Side-chain replacements in a nanobody against a bacterial molybdopterin oxidoreductase

The target, a bacterial molybdopterin oxidoreductase (possibly one domain of it): MPDIQELVCIVCPLGCRMTVSGFSGDAASIAVEGNGCARGADYAVREATAPTRTVPSTVGIRGAALPRLPVKTARPVPKGAIMACMRVIRGVSVDAPVAMGAVIVEDLAGTGVQLVATRSMLAAE

The starting nanobody, numbered sequentially like the target and not by an antibody scheme: QVQLVESGGGLVQAEGSLRLSCLVSGDTIEIYTLGWYRQAPGKQREFVARIRAFAGTEYADSVRGRFTISKDNSKKTLYLQMGSLQPEDTAVYYCRLAIYRAYWGQGTQVTVSS

Here is the predicted structure of the unmutated complex.
Amino acid sequence: MPDIQELVCIVCPLGCRMTVSGFSGDAASIAVEGNGCARGADYAVREATAPTRTVPSTVGIRGAALPRLPVKTARPVPKGAIMACMRVIRGVSVDAPVAMGAVIVEDLAGTGVQLVATRSMLAAE
Amino acid sequence: QVQLVESGGGLVQAEGSLRLSCLVSGDTIEIYTLGWYRQAPGKQREFVARIRAFAGTEYADSVRGRFTISKDNSKKTLYLQMGSLQPEDTAVYYCRLAIYRAYWGQGTQVTVSS
């Protein structure tokens, strides 16, 4: 486990370069340096201890005017789960029509997070 | 193509133990959610336990402390160790694998006599 981790803040346009240390596994022992604001320090702690990401992608769709349906995870998933999420997503195909917000996968790749449609797609004539 | 086959059910006296197995074919089990559900006569299928690849294990309140879910990725097998069994645990037990949809086994009967 690294004792020091360097990050670039993504919460504002400044892009502060930060150093995070104190990775004994206790969030209270985490020290952040180089942040330009409190939000940057909060981001650094979350990223260093339990990074998560929303995963946007597409799945196959049959019977629509376009062959791919845009989707995303309904909530952020652990960063370590992203590759598993993509493997499952790659194998998914659905039939038109699909409504925006429809649940495509109930429990994506063992994360407990739903994969949902990000647009409606009508059946082609 | 994905198939789940439960085994290990049977008749056992109250306070006894059983270990259920679920053999999965047609895919890995490493990166998915797997679980056990049960259905007693005249009741709806209910959640018992699940193991999520990236979120840990969960148990129904009625079995917490008595049942343990585990898996062996190399053998593609999900387990349920059931201890301190009571007549209320009598049901058909089903294995479930969540990929993009749920896959279910055919079930194995567990009967706990008083």
């Amino acid at each position: 486990m690294p004792d020091i981790q360097e990050l670039v803040c993504i919460v504002c346009p400044l892009g502060c370069r930060m150093t995070v240390s104190g990775f004994s596994g206790d969030a209270a022992s985490i020290a952040v340096e180089g942040n330009g604001c409190a939000r940057g320090a909060d981001y650094a702690v979350r990223e260093a201890t339990a990074p998560t990401r929303t995963v946007p992608s597409t799945v196959g769709i049959r019977g629509a005017a376009l062959p791919r349906l845009p989707v995303k995870t309904a909530r952020p998933v652990p960063k370590g789960a992203i590759m598993a999420c993509m493997r499952v997503i790659r194998g998914v195909s659905v039939d038109a029509p699909v409504a925006m917000g429809a649940v495509i996968v109930e429990d994506l790749a063992g994360t407990g997070v739903q994969l949902v449609a990000t647009r409606s797609m009508l059946a082609a004539e | 193509q994905v198939q789940l086959v439960e085994s290990g059910g049977g008749l056992v006296q109250a306070e006894g133990s059983l270990r259920l197995s679920c053999l999965v074919s047609g895919d890995t089990i490493e990166i998915y959610t797997l679980g056990w559900y049960r259905q007693a006569p005249g009741k709806q299928r209910e959640f018992v336990a699940r193991i999520r690849a990236f979120a840990g294990t969960e148990y129904a309140d009625s079995v917490r402390g008595r049942f343990t879910i585990s898996k062996d990725n190399s053998k593609k097998t999900l387990y349920l160790q059931m201890g301190s069994l009571q007549p209320e645990d009598t049901a058909v037990y089903y294995c479930r694998l969540a990929i993009y949809r749920a896959y279910w086994g055919q079930g194995t009967q567990v009967t706990v006599s008083s």

All structures and effects described here come from computation, not from experiment.

1. Does the binder's Ala55→Pro mutant gain or lose predicted affinity compared with the starting design, our first incumbent? Result: It loses a great deal. Ala55, in CDR2, only grazes the target's Gly110 and Thr111, but its neighbours Ala53 and Phe54 both make backbone hydrogen bonds to Gly110. With proline, the binder can no longer be placed reliably. Proline restricts the backbone and lacks an amide hydrogen, so it may distort the loop that makes those bonds.

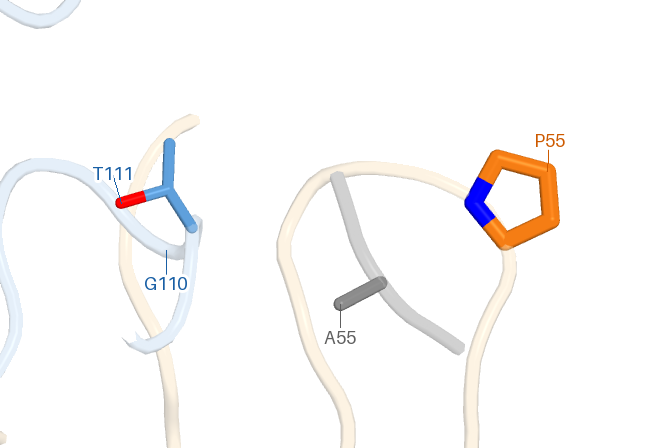
Ala55→Pro, laid onto the earlier design's pose near target Gly110 and Thr111, with the old side chain gray, the new one orange and target residues blue. In every panel, a dashed line is a polar contact in that particular model; a bond that most other predictions lack is treated as absent in the text.

2. Is predicted binding preserved, improved or reduced following Ala98→Asn? Result: Preserved. This CDR3 alanine has no lasting contact with the target, and the longer, polar asparagine just reaches the target's Asp107. So light a touch apparently adds little, and the incumbent stays.

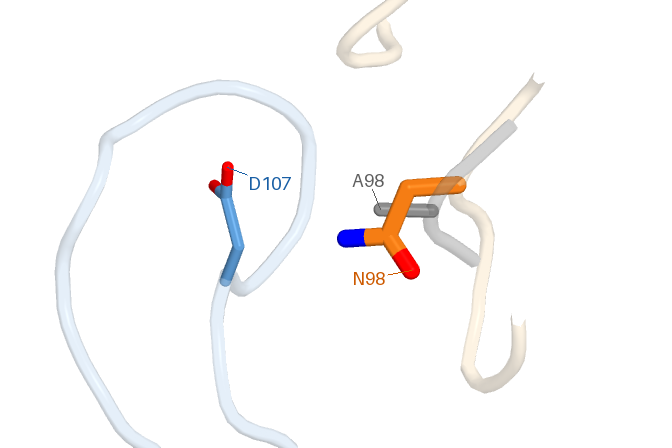
Ala98→Asn beside target Asp107.

3. Does Ile31→Tyr leave predicted binding unchanged? Result: No, it falls sharply. Ile31, in CDR1, rests against Ala84 and Arg87 on a target helix, whereas the mutant has no dependable binding arrangement. A rigid aromatic ring may be too bulky to sit so close to the helix.

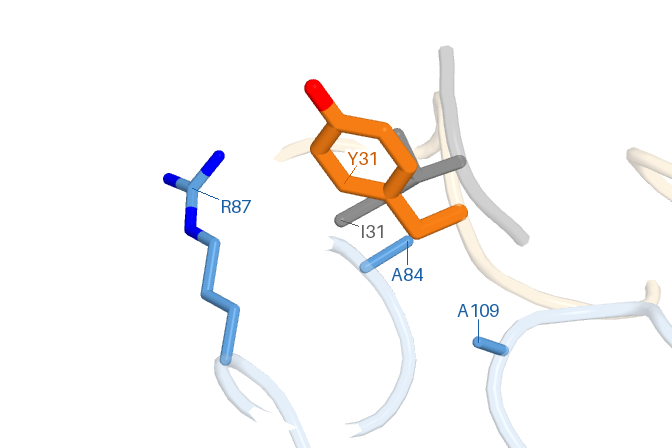
Ile31→Tyr with target Ala84, Arg87 and Ala109.

4. Claim: the Phe54→Tyr mutant is predicted to bind better than the incumbent. Agree or disagree? Result: Disagree; it fares far worse. Phe54, in CDR2, nestles between the target's helical Ala81 and Ala84 and its loop residues Gly110 and Thr111. Adding just a hydroxyl leaves the binder's position uncertain. This snug, largely nonpolar site probably offers neither room nor a good partner for the polar group.

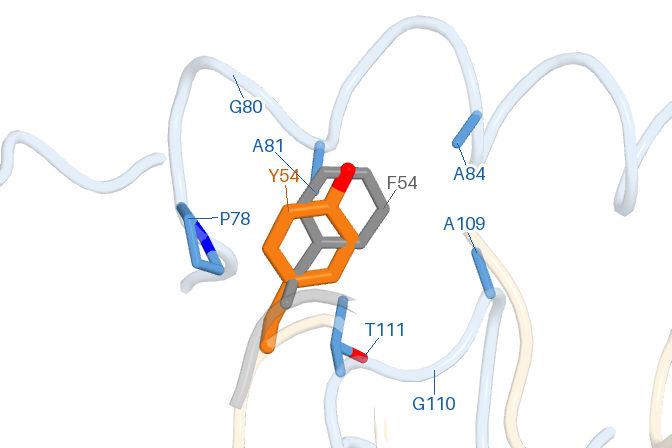
Phe54→Tyr among target residues including Ala81, Ala84, Gly110 and Thr111.

5. Does Ala98→Asp leave predicted binding intact? Result: Yes, and it improves it. Neither alanine nor aspartate holds a steady contact with the target here, so the contacts do not explain the gain. Since the similarly shaped asparagine made no difference, the charge may matter, although the nearby target Asp107 is also negative. This mutant becomes the incumbent, and Asp98 is carried forward.

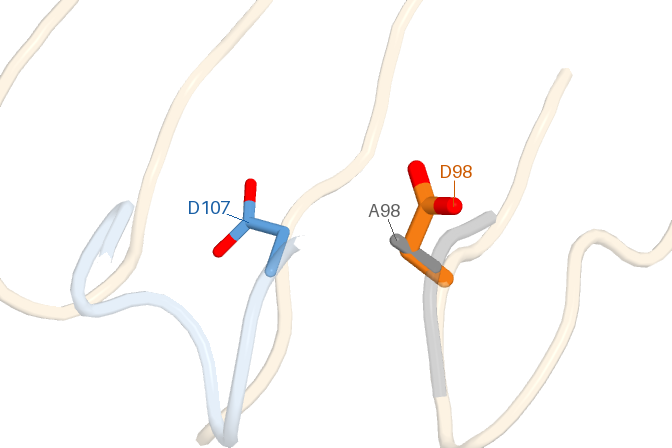
Ala98→Asp beside target Asp107.

6. Does the Glu58→Asp/Ile99→Ala mutant gain or lose predicted affinity compared with the incumbent? Result: It loses heavily. Glu58, in CDR2, has no regular target partner, while Ile99, in CDR3, brushes the target's Val88, Val105 and Asp107. With both side chains shortened, no trustworthy complex emerges. Alanine offers less nonpolar surface to the valines, but this mutant cannot separate the two replacements.

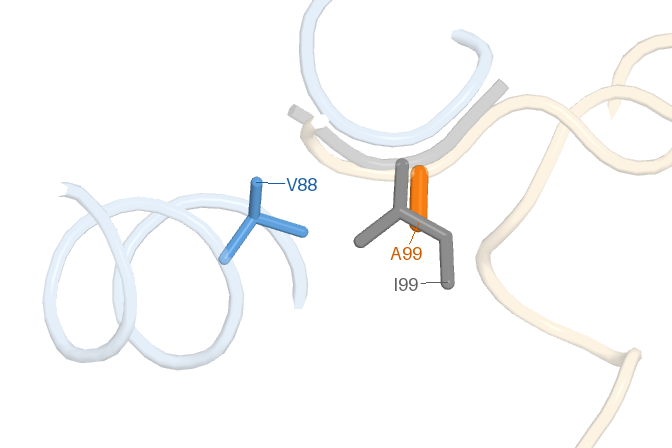
Ile99→Ala near target Val88.

7. Is predicted binding preserved, improved or reduced following Asp27→Ser? Result: Reduced. Asp27, in CDR1, makes glancing contact with the target's Arg87, and the shorter, neutral serine does not keep it. So slight a contact is an uncertain explanation, and an effect on the shape of CDR1 is also possible.

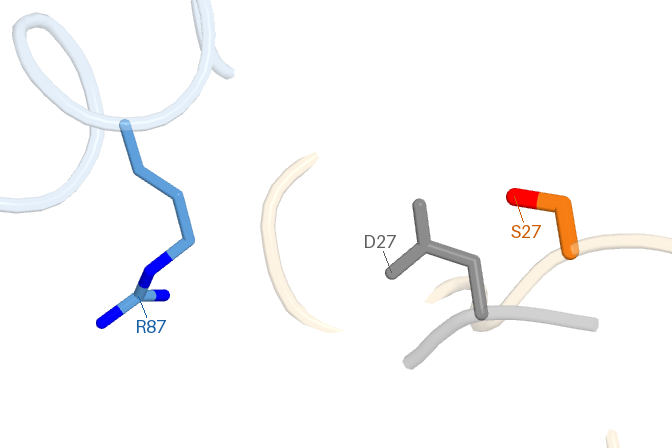
Asp27→Ser near target Arg87.

8. Does Phe54→Leu/Ile99→Tyr leave predicted binding unchanged? Result: No, it drops steeply. The incumbent's Phe54 fit against the target's helix and loop, and its light Ile99 contacts, give way to an uncertain placement. Leucine is nonpolar but lacks the flat ring, and tyrosine adds bulk near the target's Val88 and Val105. Either could be responsible.

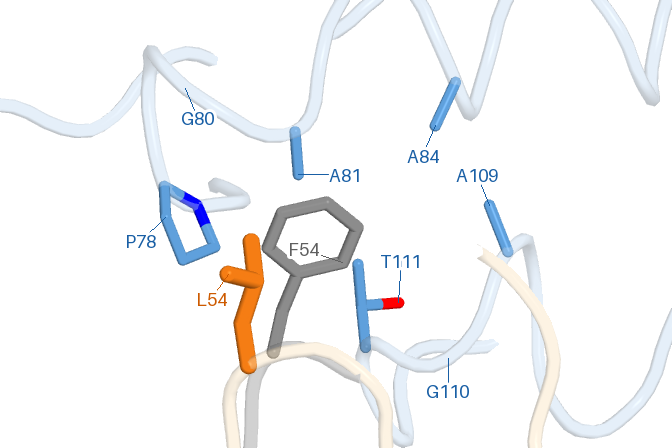
Phe54→Leu, laid onto the earlier design's pose, among target residues including Ala81, Ala84, Gly110 and Thr111.

9. Claim: the Glu58→Asp mutant is predicted to bind better than the incumbent. Agree or disagree? Result: Disagree; it does much worse. The charge is conserved and Glu58 has no steady target contact to lose, yet the mutant cannot be positioned with confidence. The cause may lie within the nanobody itself. This replacement alone could account for mutant 6, so the effect of Ile99→Ala remains unknown.

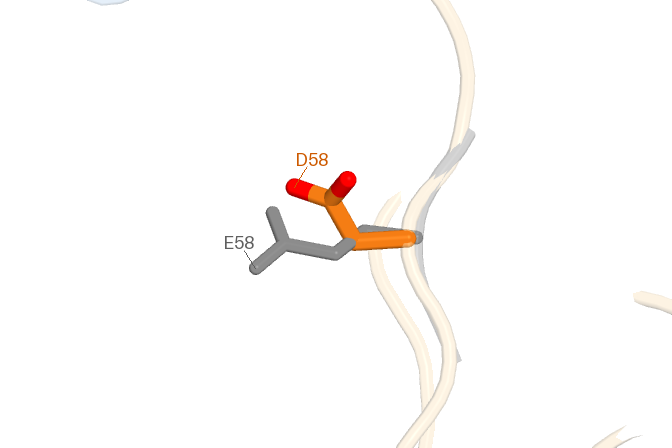
Glu58→Asp, with no target residue close enough to draw.

10. Does Thr28→Tyr/Tyr32→Arg leave predicted binding intact? Result: No, it impairs it severely. In the incumbent's CDR1, Thr28 skims the target's Arg87 and Tyr32 lies against its Val88; the mutant has no reliable fit. Arginine brings positive charge to a nonpolar contact near Arg87, and the new tyrosine could crowd the helix. The blame cannot be divided between them.

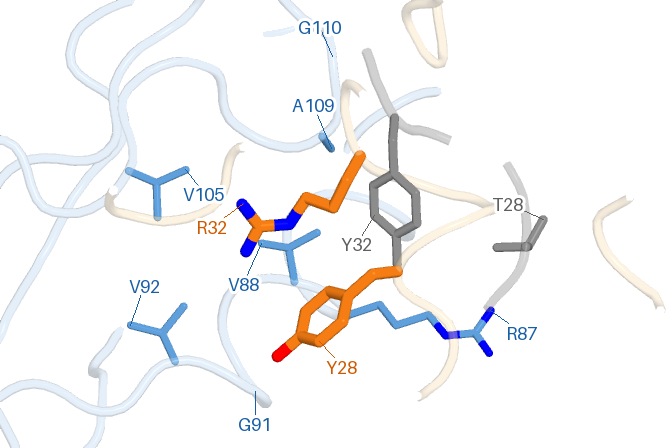
Thr28→Tyr/Tyr32→Arg with target residues including Arg87, Val88 and Val92.

11. Does the Thr57→Ile mutant gain or lose predicted affinity compared with the incumbent? Result: Neither; it is about the same. This CDR2 position makes no sustained target contact with either side chain, which probably explains why one β-branched residue can stand in for another. The replacement is not adopted here.

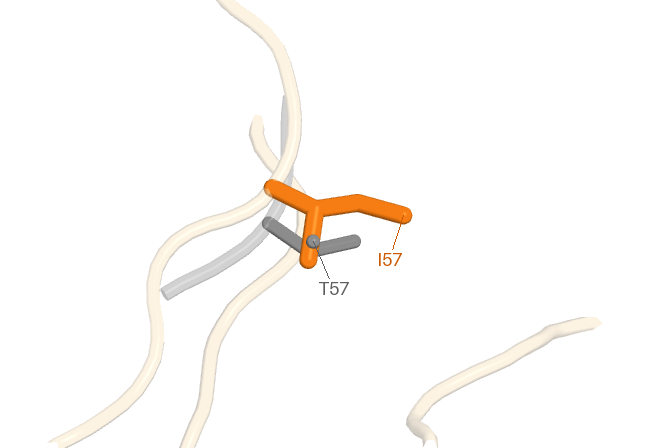
Thr57→Ile, with no target residue within drawing range.

12. Is predicted binding preserved, improved or reduced following Glu30→Asp? Result: Preserved. The CDR1 side chain gets shorter but keeps its charge, and neither version engages the target. The incumbent stays. The same replacement was very costly at position 58, so a conservative change has to be judged site by site.

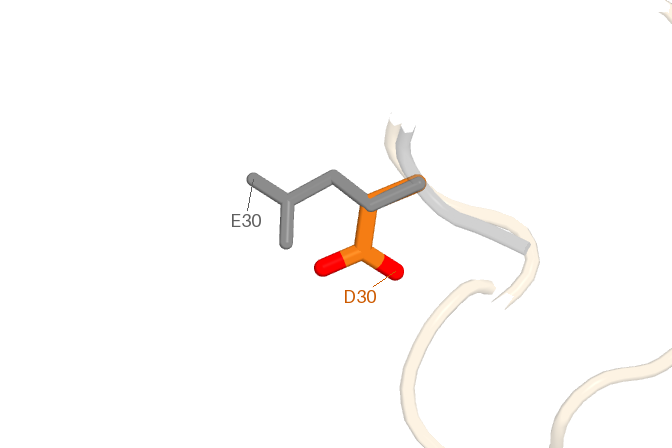
Glu30→Asp, with no target residue near enough to show.

13. Does Asp27→Asn/Tyr100→Phe leave predicted binding unchanged? Result: Yes, essentially, and the incumbent stays. In CDR3, phenylalanine leans on the target's Val92 just as tyrosine does, suggesting that the hydroxyl is dispensable. Asn27 gives up the faint contact with target Arg87, as serine did. Unless the two replacements offset each other, position 27 may depend more on aspartate's shape than on its charge.

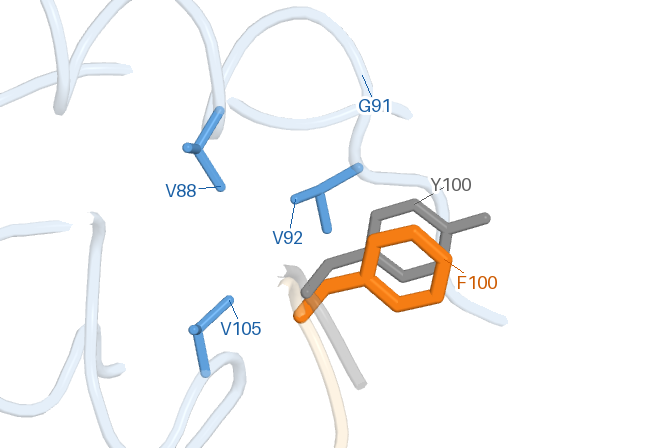
Tyr100→Phe with target Val88, Gly91, Val92 and Val105.

14. Claim: the Ile31→Glu mutant is predicted to bind better than the incumbent. Agree or disagree? Result: Agree, by a wide margin. Isoleucine offers only nonpolar contact to the target's Ala84 and Arg87. Glutamate still lies against Ala84 and now forms a salt bridge with Arg87. Its slim, flexible chain seems to fit where tyrosine did not, and the charge pairing is the likely source of the gain. This mutant, with Glu31 and Asp98, becomes the incumbent.

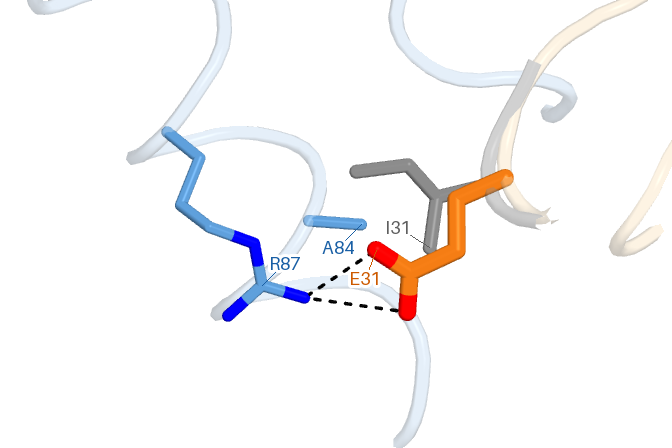
Ile31→Glu with target Ala84 and Arg87.

15. Does Glu31→Ile/Phe54→Gln leave predicted binding intact? Result: No, it suffers badly. The reversion removes the salt bridge to target Arg87, and glutamine puts a polar amide where the ring met target Ala81 and Ala84. No credible binding mode remains. Because the earlier incumbent kept a defined interface with Ile31, that further loss points to Gln54.

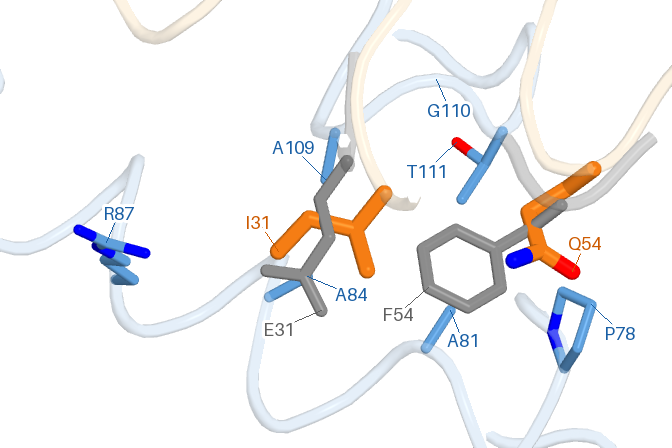
Glu31→Ile/Phe54→Gln with target residues including Ala81, Ala84, Arg87 and Gly110.

16. Does the Thr57→Ile/Tyr100→Gln mutant gain or lose predicted affinity compared with the incumbent? Result: It gains. Position 57 still has no steady target contact. Tyr100 presses against the target's Val88, Gly91 and Val92, whereas glutamine only brushes Val88, Val92, Ile104 and Val105, and these looser contacts do not explain the improvement. Thr57→Ile was neutral in an earlier background, which hints at Gln100, but glutamine is not tested alone. Both replacements pass into the new incumbent.

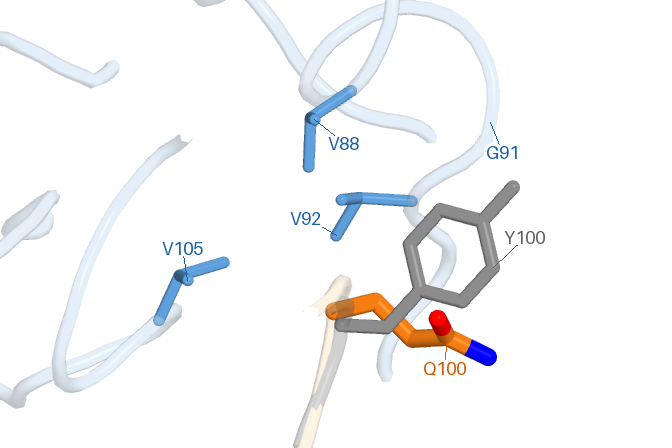
Tyr100→Gln with target Val88, Gly91, Val92 and Val105.

17. Is predicted binding preserved, improved or reduced following Thr33→Val? Result: Greatly reduced. Thr33, in CDR1, sits against the target's Asp107 and hydrogen-bonds to it, while the mutant has no well-defined placement. Valine is nearly the same shape but has a methyl in place of the hydroxyl, so the hydrogen bond is probably what matters.

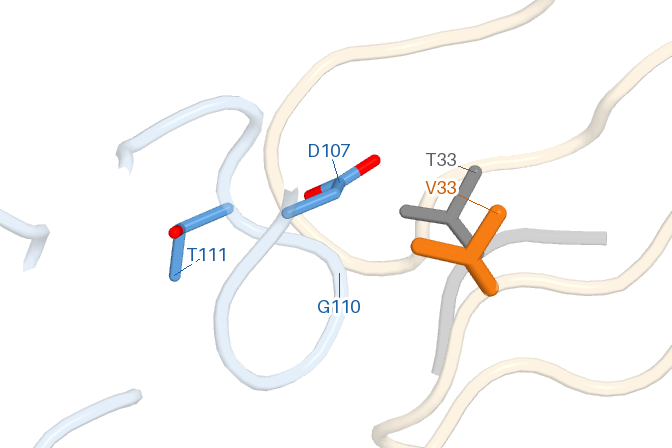
Thr33→Val with target Asp107, Gly110 and Thr111.

18. Does Phe54→Asn leave predicted binding unchanged? Result: No, it goes down a long way. The ring's contacts with the target's Ala81, Ala84, Gly110 and Thr111 give way to an unreliable complex. Asparagine could in principle keep the backbone hydrogen bond to Gly110, but it is probably too small and polar to fill the site.

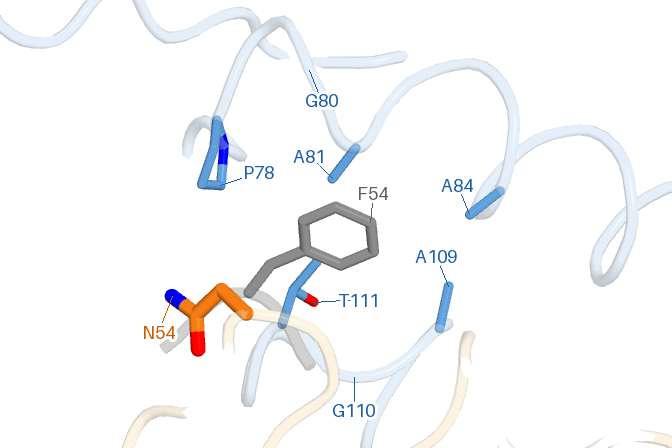
Phe54→Asn, laid onto the earlier design's pose, among target residues including Ala81, Ala84, Gly110 and Thr111.

The best design overall is mutant 16, which carries Ile31→Glu/Thr57→Ile/Ala98→Asp/Tyr100→Gln. It has a confidently modelled interface and is predicted to bind far better than the starting nanobody.

Its sequence: QVQLVESGGGLVQAEGSLRLSCLVSGDTIEEYTLGWYRQAPGKQREFVARIRAFAGIEYADSVRGRFTISKDNSKKTLYLQMGSLQPEDTAVYYCRLDIQRAYWGQGTQVTVSS

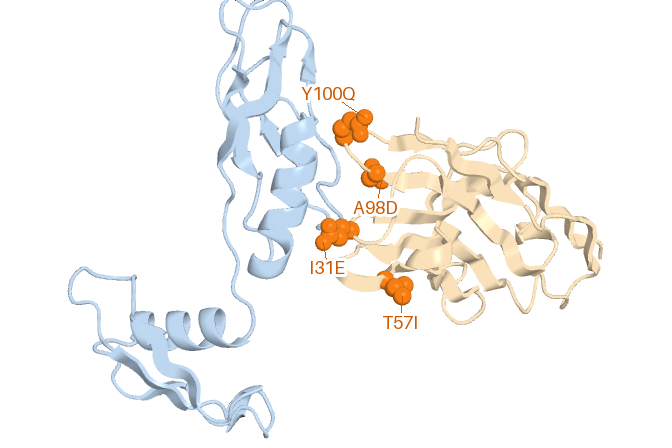
The whole final complex, with the target pale blue, the binder pale orange and the side chains that differ from the start as orange spheres.

What does this target want from a binder? The predictions favor an interface carried mainly by CDR1 and CDR2. Binder position 54 should be phenylalanine, whose flat, nonpolar ring fits between the target's Ala81, Ala84, Gly110 and Thr111, while the backbone at 53 and 54 hydrogen-bonds to Gly110. Position 31 does best with a slim acidic side chain, glutamate, paired with target Arg87. Target Asp107 is met by the hydroxyl of binder Thr33 and by a salt bridge from binder Arg52, and target Val88 by binder Tyr32. Arg52 is never varied, however, and Tyr32 never alone.

The predictions also favor Asp98, for unclear reasons, since in the final model it lies against the like-charged target Asp107. Binder positions 30, 57 and 100 tolerate the replacements tried, and 100 need not be aromatic. They disfavor proline at 55, tyrosine at 31, valine at 33, serine at 27 and aspartate at 58, along with every mutant tried that gives up Phe54 or Ile99, though Ile99 is only ever replaced together with another residue.